# Tuning a nanobody against an AbiEi antitoxin domain protein

The target is an AbiEi antitoxin C-terminal domain-containing protein from Bacteroides cellulosilyticus: MEDSISGKIRRRITKGRLGKIYFAKDFTDFGNDELINKALFRLEQNKVLVRLSHGIYLYPVIDKQLGLLYPAPDKIAKAIAKRDNARIIPTGSHAMNLLGLSTQVPMNVVYLTDGSPRKVNIGKRKILFKKTSPRNFEYKGKVIPLVVSALKEIGKENVSPDQMKQLEQILSQSEEKKILLNDANHAPAWIKKTILPLINKL

The starting binder is a 117-residue nanobody: QVQLVESGGGLVQSGDSLRLSCTASGRSFIFMIMGWYRQAPGKRRELVADIALSGSANYADSVKGRFTISRDNTKDTVYLQMNSLKPEDTAVYYCNAWDFLSGKEYWGKGTQVTVSS

Computed backbone of the complex, before any changes:
């Protein structure tokens, strides 16, 4: 067995699943923060890990022709949120894109969080975590808060007939009607007026 | 539960084209990040391509320019168009779905693609 903390960290990481996200606190059983951070820095320097942000490392999928493949932004964001014991909601143009309400793919993928604000690089794109009011996490389901975020980005007077049709399809296929009704009551008044007729048809 | 059913595999000659399809059922396809993986005998399963809800696609370098992933949310179907096939593309191809609502991952049973020289 390897005698060093850096050797133990390397062994755990290289035996792990490709594409896994690591934090320094994943290795507190091996030693103090300084030694763990040094070992992670060395693994990044040796191309075993890719640094996504301060203290956040990817064990990458590496294509045969030296291509680096990042996990999808939503997968990275969920992994980070889980480790932060934080909740996240996609917002802005990202929320619109996820729901099929826009064809534009945003360069910055933005989430509201009740955890720490963060910026994470994923190749040419970025994940941004923006701290927000606890009110944004008062929903029981996951669909209505996403719809609320998208509709806020679209604007009260700018919801097109095609977007209304897409919203109807989303709501019909997503969660139980009881959950949708409960969450619609927490939405801003104009959003509730927009989506409640669609939910009632279900 | 999401069920994934692949089709379109087969035996072809080098230089030929094939189109794989994967249809999802059970839960809404519109919340899924869809992908194709492949596994050759004695090798690890590797990502070939994935596609976000938005249609944003990502490809392994070995297939860029030859393969195209696409999705049709109205049919709950993802496609992999494979052109200029080579013997090294021989593998079992698996459909994969990752549900961004639950974080759960689903796999199809796979479809064999064999490319003879």
């Amino acid at each position: 067995m390897e005698d060093s903390i850096s050797g133990k960290i390397r062994r755990r990481i290289t035996k792990g699943r490709l594409g896994k996200i690591y934090f320094a606190k994943d290795f507190t059983d091996f030693g103090n923060d300084e030694l763990i951070n040094k070992a992670l820095f060395r693994l990044e320097q040796n191309k075993v890990l890719v640094r996504l942000s301060h203290g956040i490392y990817l064990y990458p999928v590496i294509d045969k022709q030296l291509g680096l493949l990042y996990p999808a932004p939503d997968k990275i964001a969920k992994a980070i949120a889980k480790r932060d014991n934080a909740r996240i909601i996609p917002t802005g143009s990202h929320a619109m894109n996820l729901l099929g309400l826009s064809t534009q793919v945003p360069m910055n993928v933005v989430y509201l969080t009740d955890g720490s604000p963060r910026k994470v690089n994923i190749g040419k794109r970025k994940i941004l975590f923006k701290k927000t009011s606890p009110r944004n996490f008062e929903y029981k389901g996951k669909v209505i808060p996403l719809v609320v975020s998208a509709l806020k980005e679209i604007g009260k007077e700018n919801v097109s007939p095609d977007q209304m049709k897409q919203l109807e399809q989303i709501l019909s296929q997503s969660e139980e009607k009881k959950i949708l009704l409960n969450d619609a009551n927490h939405a801003p008044a104009w959003i509730k007026k927009t989506i409640l007729p669609l939910i009632n048809k279900l | 539960q999401v069920q994934l059913v692949e089709s379109g595999g087969g035996l072809v000659q080098s230089g030929d084209s094939l189109r794989l399809s994967c249809t999802a059922s059970g839960r809404s396809f519109i919340f899924m990040i869809m992908g194709w993986y492949r596994q050759a005998p004695g090798k690890r399963r590797e990502l070939v391509a994935d596609i976000a809800l938005s249609g944003s696609a990502n490809y392994a370098d070995s297939v860029k320019g030859r393969f195209t992933i696409s999705r049709d949310n109205t049919k709950d179907t993802v496609y992999l168009q494979m052109n200029s096939l080579k013997p090294e593309d021989t593998a079992v191809y698996y459909c994969n779905a990752w549900d961004f609502l639950s974080g759960k991952e689903y796999w199809g049973k796979g479809t064999q693609v064999t490319v003879s020289s």

Residues are numbered sequentially along each chain, without an antibody numbering scheme. Every structure and binding change here is a computational prediction, not an observation.

At the start, the nanobody's third binding loop, CDR3, lies against a target helix bearing Asp74, Lys75 and Lys78, and reaches target Leu98, Lys142 and Leu146. CDR1 rests on target Leu99, Val143 and Ile170, while CDR2 sits by target Asn97 and Leu99. Each candidate is built from, and compared with, the best design so far, called the reference.

## CDR3 and the lysine-rich surface

Q: Binder Ser102 has no steady contact with the target. What is the expected outcome of mutating Ser102 to Thr?

A: Binding is likely comparable to the reference, which stays as it is. Threonine only grazes target Lys78 and Lys142, and neighbouring binder Leu101 loses its backbone hydrogen bond to Lys142. The added methyl group seems to find little to do.

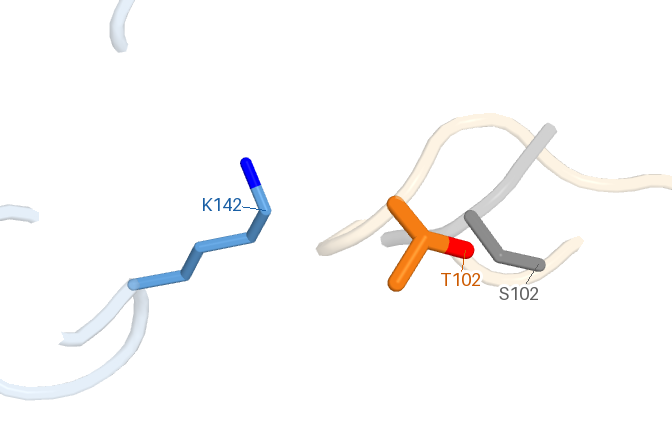
Ser102 to Thr beside target Lys142, with the old side chain in gray, the new one in orange and the target in blue. In every panel, a dashed line is a polar contact in that particular model; the discussion ignores those that don't recur across predictions.

Q: Binder Trp98 lies against target Asp74, Lys75 and Lys78. Does Trp98 to Phe improve binding, or is it a liability?

A: It improves predicted binding, and this candidate becomes the reference. Phenylalanine touches the same residues. Around it, binder Ile33 now meets target Asp74, binder Tyr37 hydrogen-bonds to target Lys75, and binder Leu53 reaches target Gly100, although binder Phe100 loses a backbone hydrogen bond to Lys78. The smaller ring may let its neighbours settle closer while still covering the lysines' hydrocarbon stems.

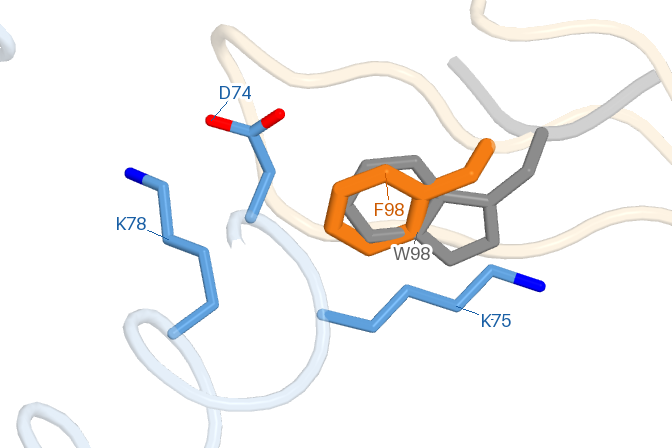
Trp98 to Phe, with target Asp74, Lys75 and Lys78.

## CDR2 and the wider interface

Q: In CDR2, Leu53 touches target Leu99 and Gly100, Ser56 hydrogen-bonds to target Asn97 and the Thr103 backbone, and binder Ala52 and Asn58 have no steady partners. Would you expect Ala52 to Val, Leu53 to Asn, Ser56 to Thr and Asn58 to Gln together to destabilise the complex?

A: No, the complex is predicted to be stabilised, and all four mutations enter the reference. Asn53 hydrogen-bonds to the backbone of target Leu99. Thr56 keeps the bond to target Asn97 and leans on Val105. Gln58 lies against target Leu69 and bonds to the Tyr70 backbone, while Val52 only brushes target Asn97. Polar groups that can reach exposed backbone plausibly suit this surface, but no single mutation can take the credit.

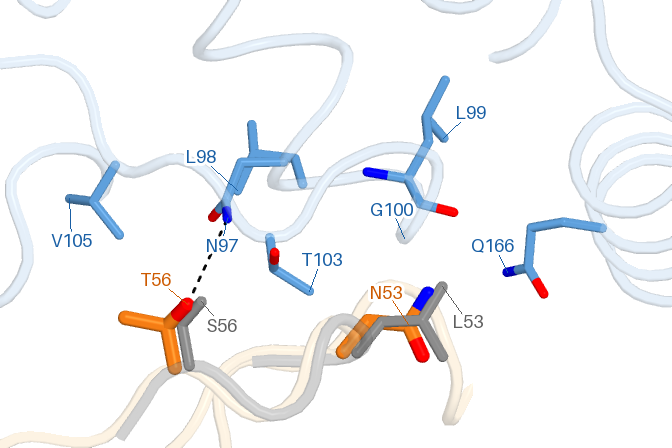
Leu53 to Asn and Ser56 to Thr, with target residues including Asn97, Leu99, Gly100, Thr103 and Val105.

Q: Binder Ser28 grazes target Gln173 and Ser174, Gln58 holds target Leu69 and Tyr70, Gly103 skims target Lys78, and Glu105 forms salt bridges with target Arg17 and Lys75. Is combining Ser28 to Gly, Gln58 to Met, Gly103 to Tyr and Glu105 to Lys deleterious to binding?

A: Yes, it is predicted to be severely deleterious, and the candidate is dropped. No reliable bound arrangement emerges, so there are no new contacts to read. Putting a positive charge beside target Arg17 and Lys75 is an obvious suspect, though the other mutations could also contribute.

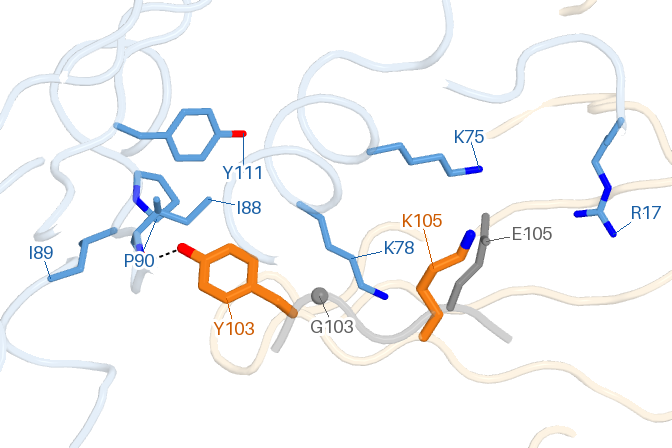
Gly103 to Tyr and Glu105 to Lys, with target residues including Arg17, Lys75 and Lys78.

Q: Ser28, in CDR1, makes only glancing contact with target Gln173 and Ser174. Is Ser28 to Asp an upgrade?

A: No, it is a predicted downgrade, so serine stays. Aspartate just brushes Ser174, and binder Arg44 loses contact with target Tyr59. A charge with no evident partner may be a cost, but these light contacts do not really explain the result.

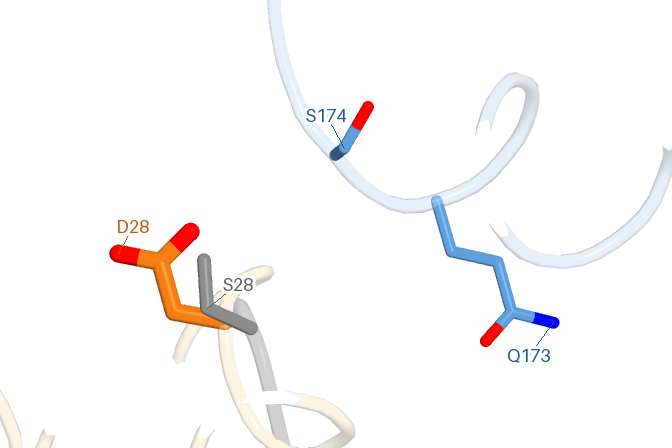
Ser28 to Asp, with target Gln173 and Ser174.

## Along the CDR3 loop

Q: In the current reference, binder Ser102 lightly touches target Lys142. What should we expect from Ser102 to Thr in this setting?

A: Predicted binding is again comparable, and the reference keeps serine. Threonine sits more fully against Lys142, but contact with a flexible lysine may simply be worth little here.

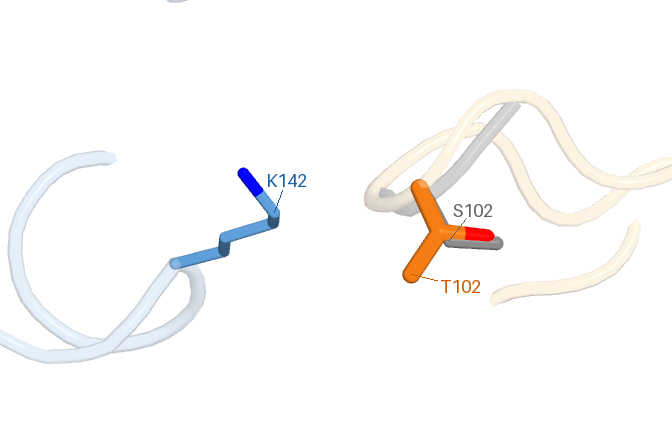
Ser102 to Thr, with target Lys142.

Q: Binder Phe98 covers target Asp74, Lys75 and Lys78. Does Phe98 to Ala help binding, or is it a liability?

A: It is a major predicted liability, and Phe98 stays. The nanobody can no longer be placed on the target with confidence. Alanine presumably leaves a gap over the helix, so the earlier gain from shrinking tryptophan looks like a matter of fit, with a ring still needed.

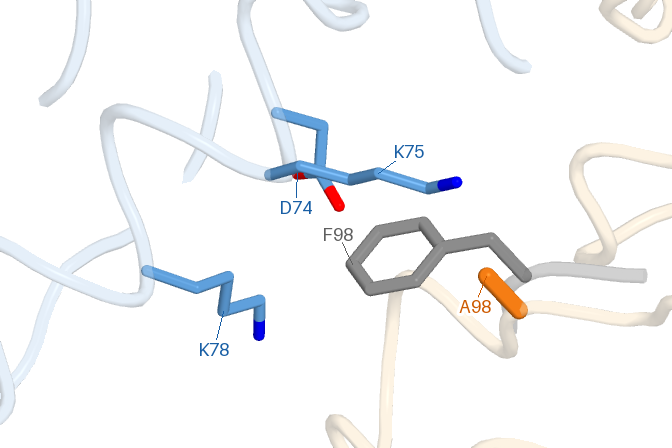
Phe98 to Ala, with target Asp74, Lys75 and Lys78.

Q: Binder Phe100 nestles against target Asp74, Leu98 and Leu146. Would you expect Phe100 to Met to destabilise the complex?

A: Yes, the modelled complex is destabilised, and the mutation is set aside. Methionine keeps Asp74 and Leu98 but misses Leu146, which binder Phe31 now touches. CDR2 also loses hydrogen bonds to target Leu99 and Asn97. A flexible chain probably fills this hydrophobic patch less well than a flat ring.

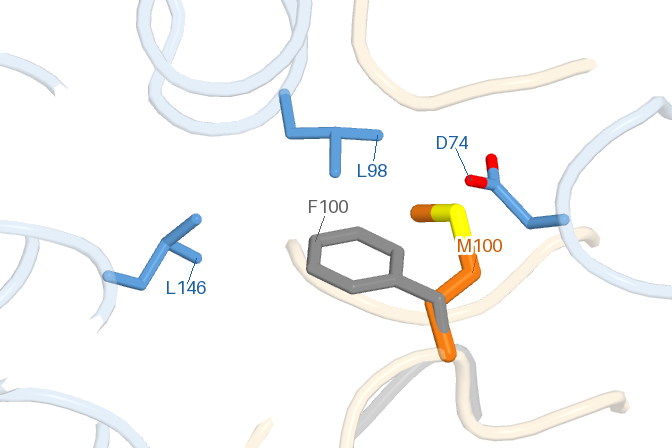
Phe100 to Met, with target Asp74, Leu98 and Leu146.

Q: Binder Leu101 rests on target Lys142, and its backbone hydrogen-bonds to target Lys78. Is Leu101 to Ile deleterious?

A: Yes, it is computed to be deleterious, so leucine remains. Isoleucine touches target Lys142 and Val143, but the bond to Lys78 disappears and binder Phe100 leaves target Asp74. Branching next to the backbone may nudge the loop out of position.

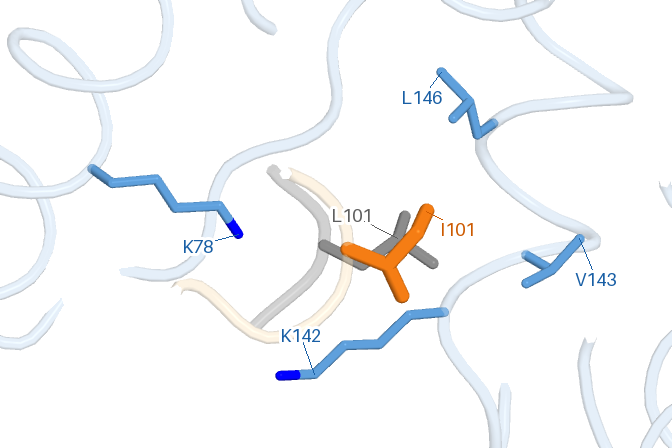
Leu101 to Ile, with target Lys78, Lys142, Val143 and Leu146.

## Beside and beneath the contact loops

Q: Asp50, at the base of CDR2, only just reaches target Ala72. Is Asp50 to Ile an upgrade?

A: No, the prediction is a downgrade, and Asp50 is kept. Isoleucine makes fuller contact with Ala72, but binder Gln58 loses its hold on target Leu69 and the Tyr70 backbone. The new hydrophobic contact seems to cost more useful ones nearby.

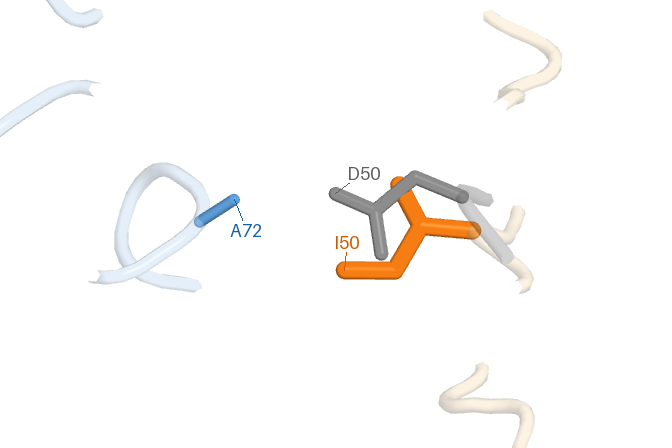
Asp50 to Ile, with target Ala72.

Q: Gly103, in CDR3, skims target Lys78. How is Gly103 to Ser expected to compare with the reference?

A: Binding is expected to be impaired, so glycine stays. Serine presses against Lys78, and the backbone hydrogen bond from binder Leu101 switches from target Lys78 to Lys142. Glycine may provide the room or backbone flexibility that this turn needs.

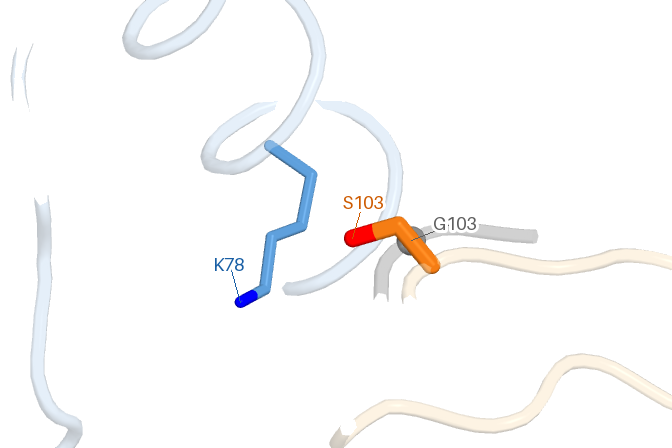
Gly103 to Ser, with target Lys78.

Q: Met34, in CDR1, has no steady target contact. Does Met34 to Leu improve binding, or is it a liability?

A: It improves predicted binding and joins the reference. Leucine makes no steady target contact either, but binder Ser28 and Phe31 now lie against target Gln173, and binder Ile30 meets target Gln169. In exchange, binder Asn53 and Thr56 lose their hydrogen bonds to target Leu99 and Asn97, and binder Ser54 packs less closely against Asn97. This position usually points into a nanobody's core, so the gain may come from repositioning CDR1 from beneath.

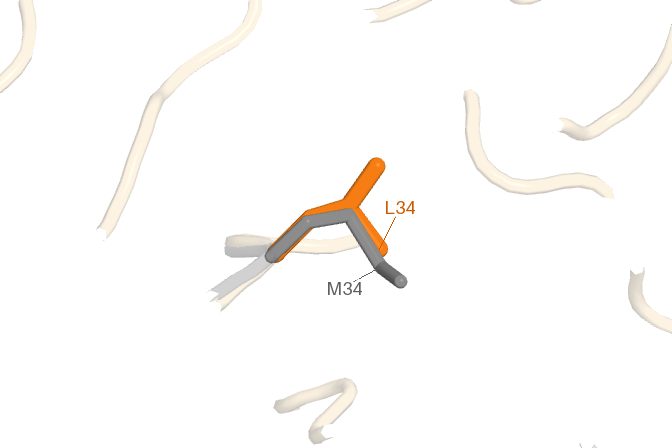
Met34 to Leu, with no target residue close enough to be drawn.

## Across the three loops

Q: Ser54, in CDR2, hydrogen-bonds to target Asn97. Would you expect Ser54 to His to destabilise the complex?

A: Yes, destabilisation is predicted, and serine is retained. Histidine lies against target Gly100 and gives up the Asn97 bond. Binder Ser28 gains a hydrogen bond to target Gln173, while binder Phe31 loses contact with it. The ring is probably too bulky to take over serine's short-range role.

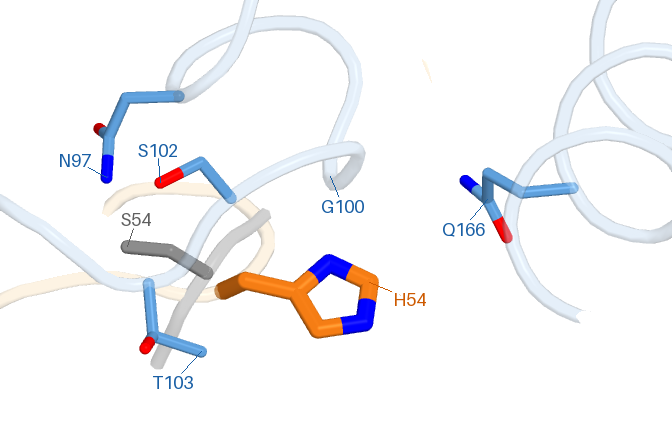
Ser54 to His, with target residues including Asn97 and Gly100.

Q: Ile33, in CDR1, fits against target Ala72, Asp74 and Leu98. Is Ile33 to Asn deleterious to binding?

A: Yes, it is predicted to be strongly deleterious, and Ile33 stays. Asparagine hydrogen-bonds to Asp74 but gives up the packing. Further away, binder Arg44 releases target Thr14, and binder Gln58 leaves target Leu69. A polar bond apparently cannot replace nonpolar bulk between an alanine and a leucine.

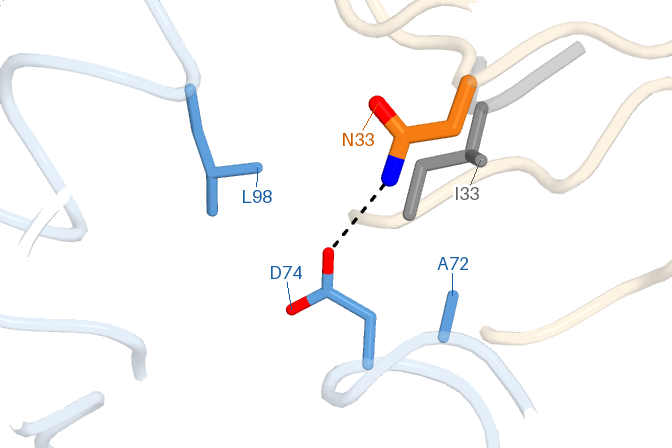
Ile33 to Asn, with target Ala72, Asp74 and Leu98.

Q: Binder Phe100 now sits on target Leu98 and Leu146. Is Phe100 to Leu an upgrade?

A: No, it is a large predicted downgrade and is discarded. The new side chain touches target Asp74, and its backbone bonds to target Lys78, but it leaves both target leucines. Binder Phe31 moves onto target Leu99 and Leu146, and CDR1 loses contact with target Gln169 and Gln173. As with methionine, hydrophobicity seems insufficient without the ring's shape and reach.

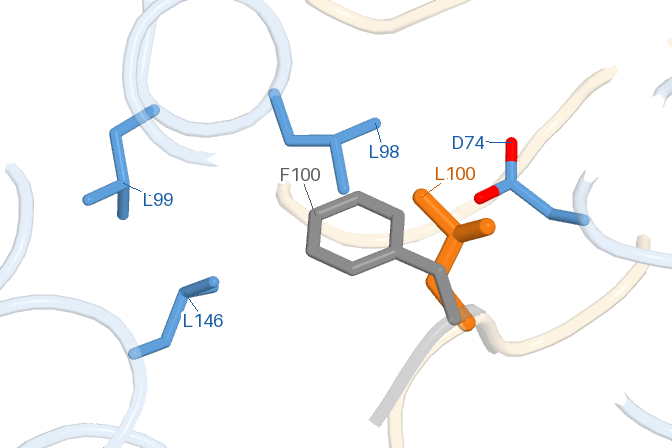
Phe100 to Leu, with target Asp74, Leu98, Leu99 and Leu146.

Q: Met32, in CDR1, has no lasting contact with the target. What is the expected effect of Met32 to Phe?

A: Modelled binding is comparable, and the reference is unchanged. Phenylalanine finds no steady partner either, which may explain the tolerance. A salt bridge appears between binder Arg27 and target Glu175, without an evident benefit.

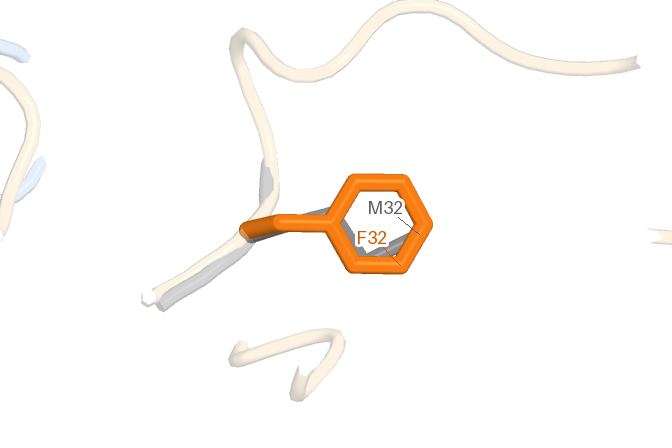
Met32 to Phe, with no target residue near enough to show.

Q: Binder Asp50 grazes target Ala72, Ser54 bonds to target Asn97, Phe98 covers target Asp74, Lys75 and Lys78, and binder Ser102 brushes target Lys78 and Lys142. Do Asp50 to Met, Ser54 to Asn, Phe98 to Gln and Ser102 to Asp together improve binding, or are they a liability?

A: They are a serious predicted liability, and none is kept. Met50 has no steady contact, Gln98 merely grazes target Ala72, and Asp102 still only brushes the lysines. Asn54 bonds to the backbone of the target's own Ser102 and touches target Thr103. Binder Ile33 loses target Ala72 and Asp74, and binder Tyr37 loses target Lys75. Removal of the ring at 98 is a plausible cause, given the alanine result, but this candidate cannot isolate it.

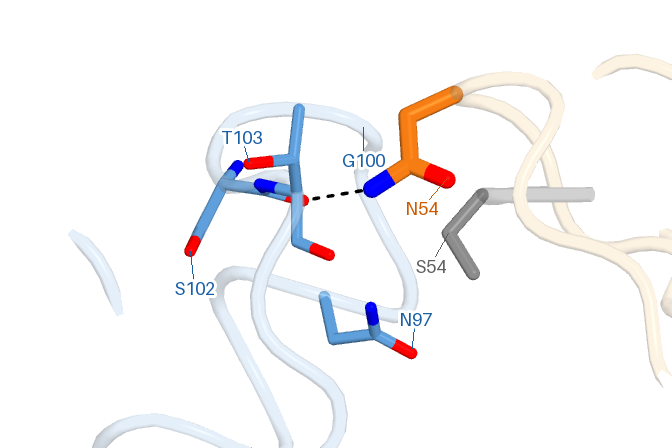
Ser54 to Asn, with target Asn97, Gly100, Ser102 and Thr103.

Q: Binder Phe100 spans target Leu98 and Leu146. Would you expect Phe100 to Tyr to destabilise the complex?

A: No, predicted stability stays about the same, and the reference keeps phenylalanine. Tyrosine holds both leucines, touches target Asp74 and hydrogen-bonds to the backbone of target Leu98. Binder Asn53 loses its own bond to that backbone. The ring appears to preserve the important packing, while the hydroxyl may just trade one bond for another.

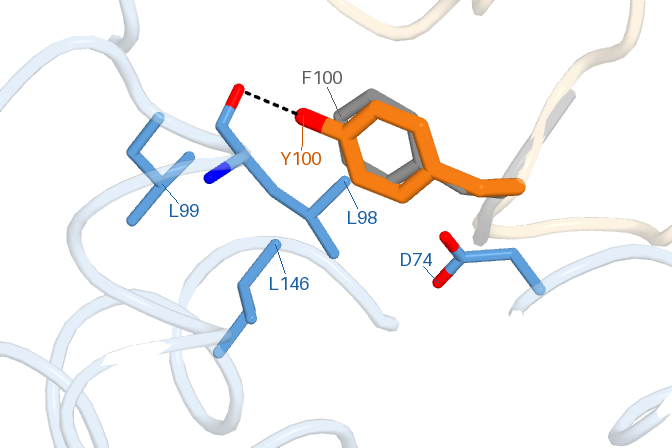
Phe100 to Tyr, with target Asp74, Leu98, Leu99 and Leu146.

## The whole interface

The best design carries Met34 to Leu, Ala52 to Val, Leu53 to Asn, Ser56 to Thr, Asn58 to Gln and Trp98 to Phe. It is predicted to bind far better than the starting nanobody, with moderate confidence in the modelled interface.

Its sequence is: QVQLVESGGGLVQSGDSLRLSCTASGRSFIFMILGWYRQAPGKRRELVADIVNSGTAQYADSVKGRFTISRDNTKDTVYLQMNSLKPEDTAVYYCNAFDFLSGKEYWGKGTQVTVSS

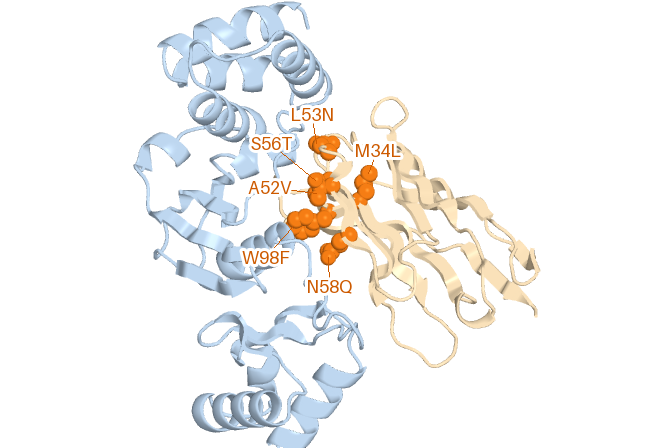
The final complex, with the target in pale blue, the binder in pale orange and the side chains that differ from the start as orange spheres.

The predictions favor a nonpolar centre built on binder positions 33, 98 and 100. Phenylalanine at 98 suits the target helix bearing Asp74, Lys75 and Lys78 better than tryptophan, and far better than alanine. Position 100 wants phenylalanine or tyrosine to span target Leu98 and Leu146, and position 33 wants hydrophobic bulk such as isoleucine.

Around that centre, the favored design uses polar side chains: Ser54 for target Asn97, Asn53 and Gln58 for target backbone, Tyr37 for target Lys75, and Glu105 for target Arg17 and Lys75. Of these, only Ser54 is tested alone. Binder Leu34, Leu101 and Gly103 are preferred too, probably for the way they shape the loops, while position 32 tolerates phenylalanine and 102 tolerates threonine.

The predictions argue against removing either central ring, making binder position 33 polar, adding bulk at 50, 54 or 103, and placing aspartate at 28. More tentatively, they warn against reversing the charge at 105.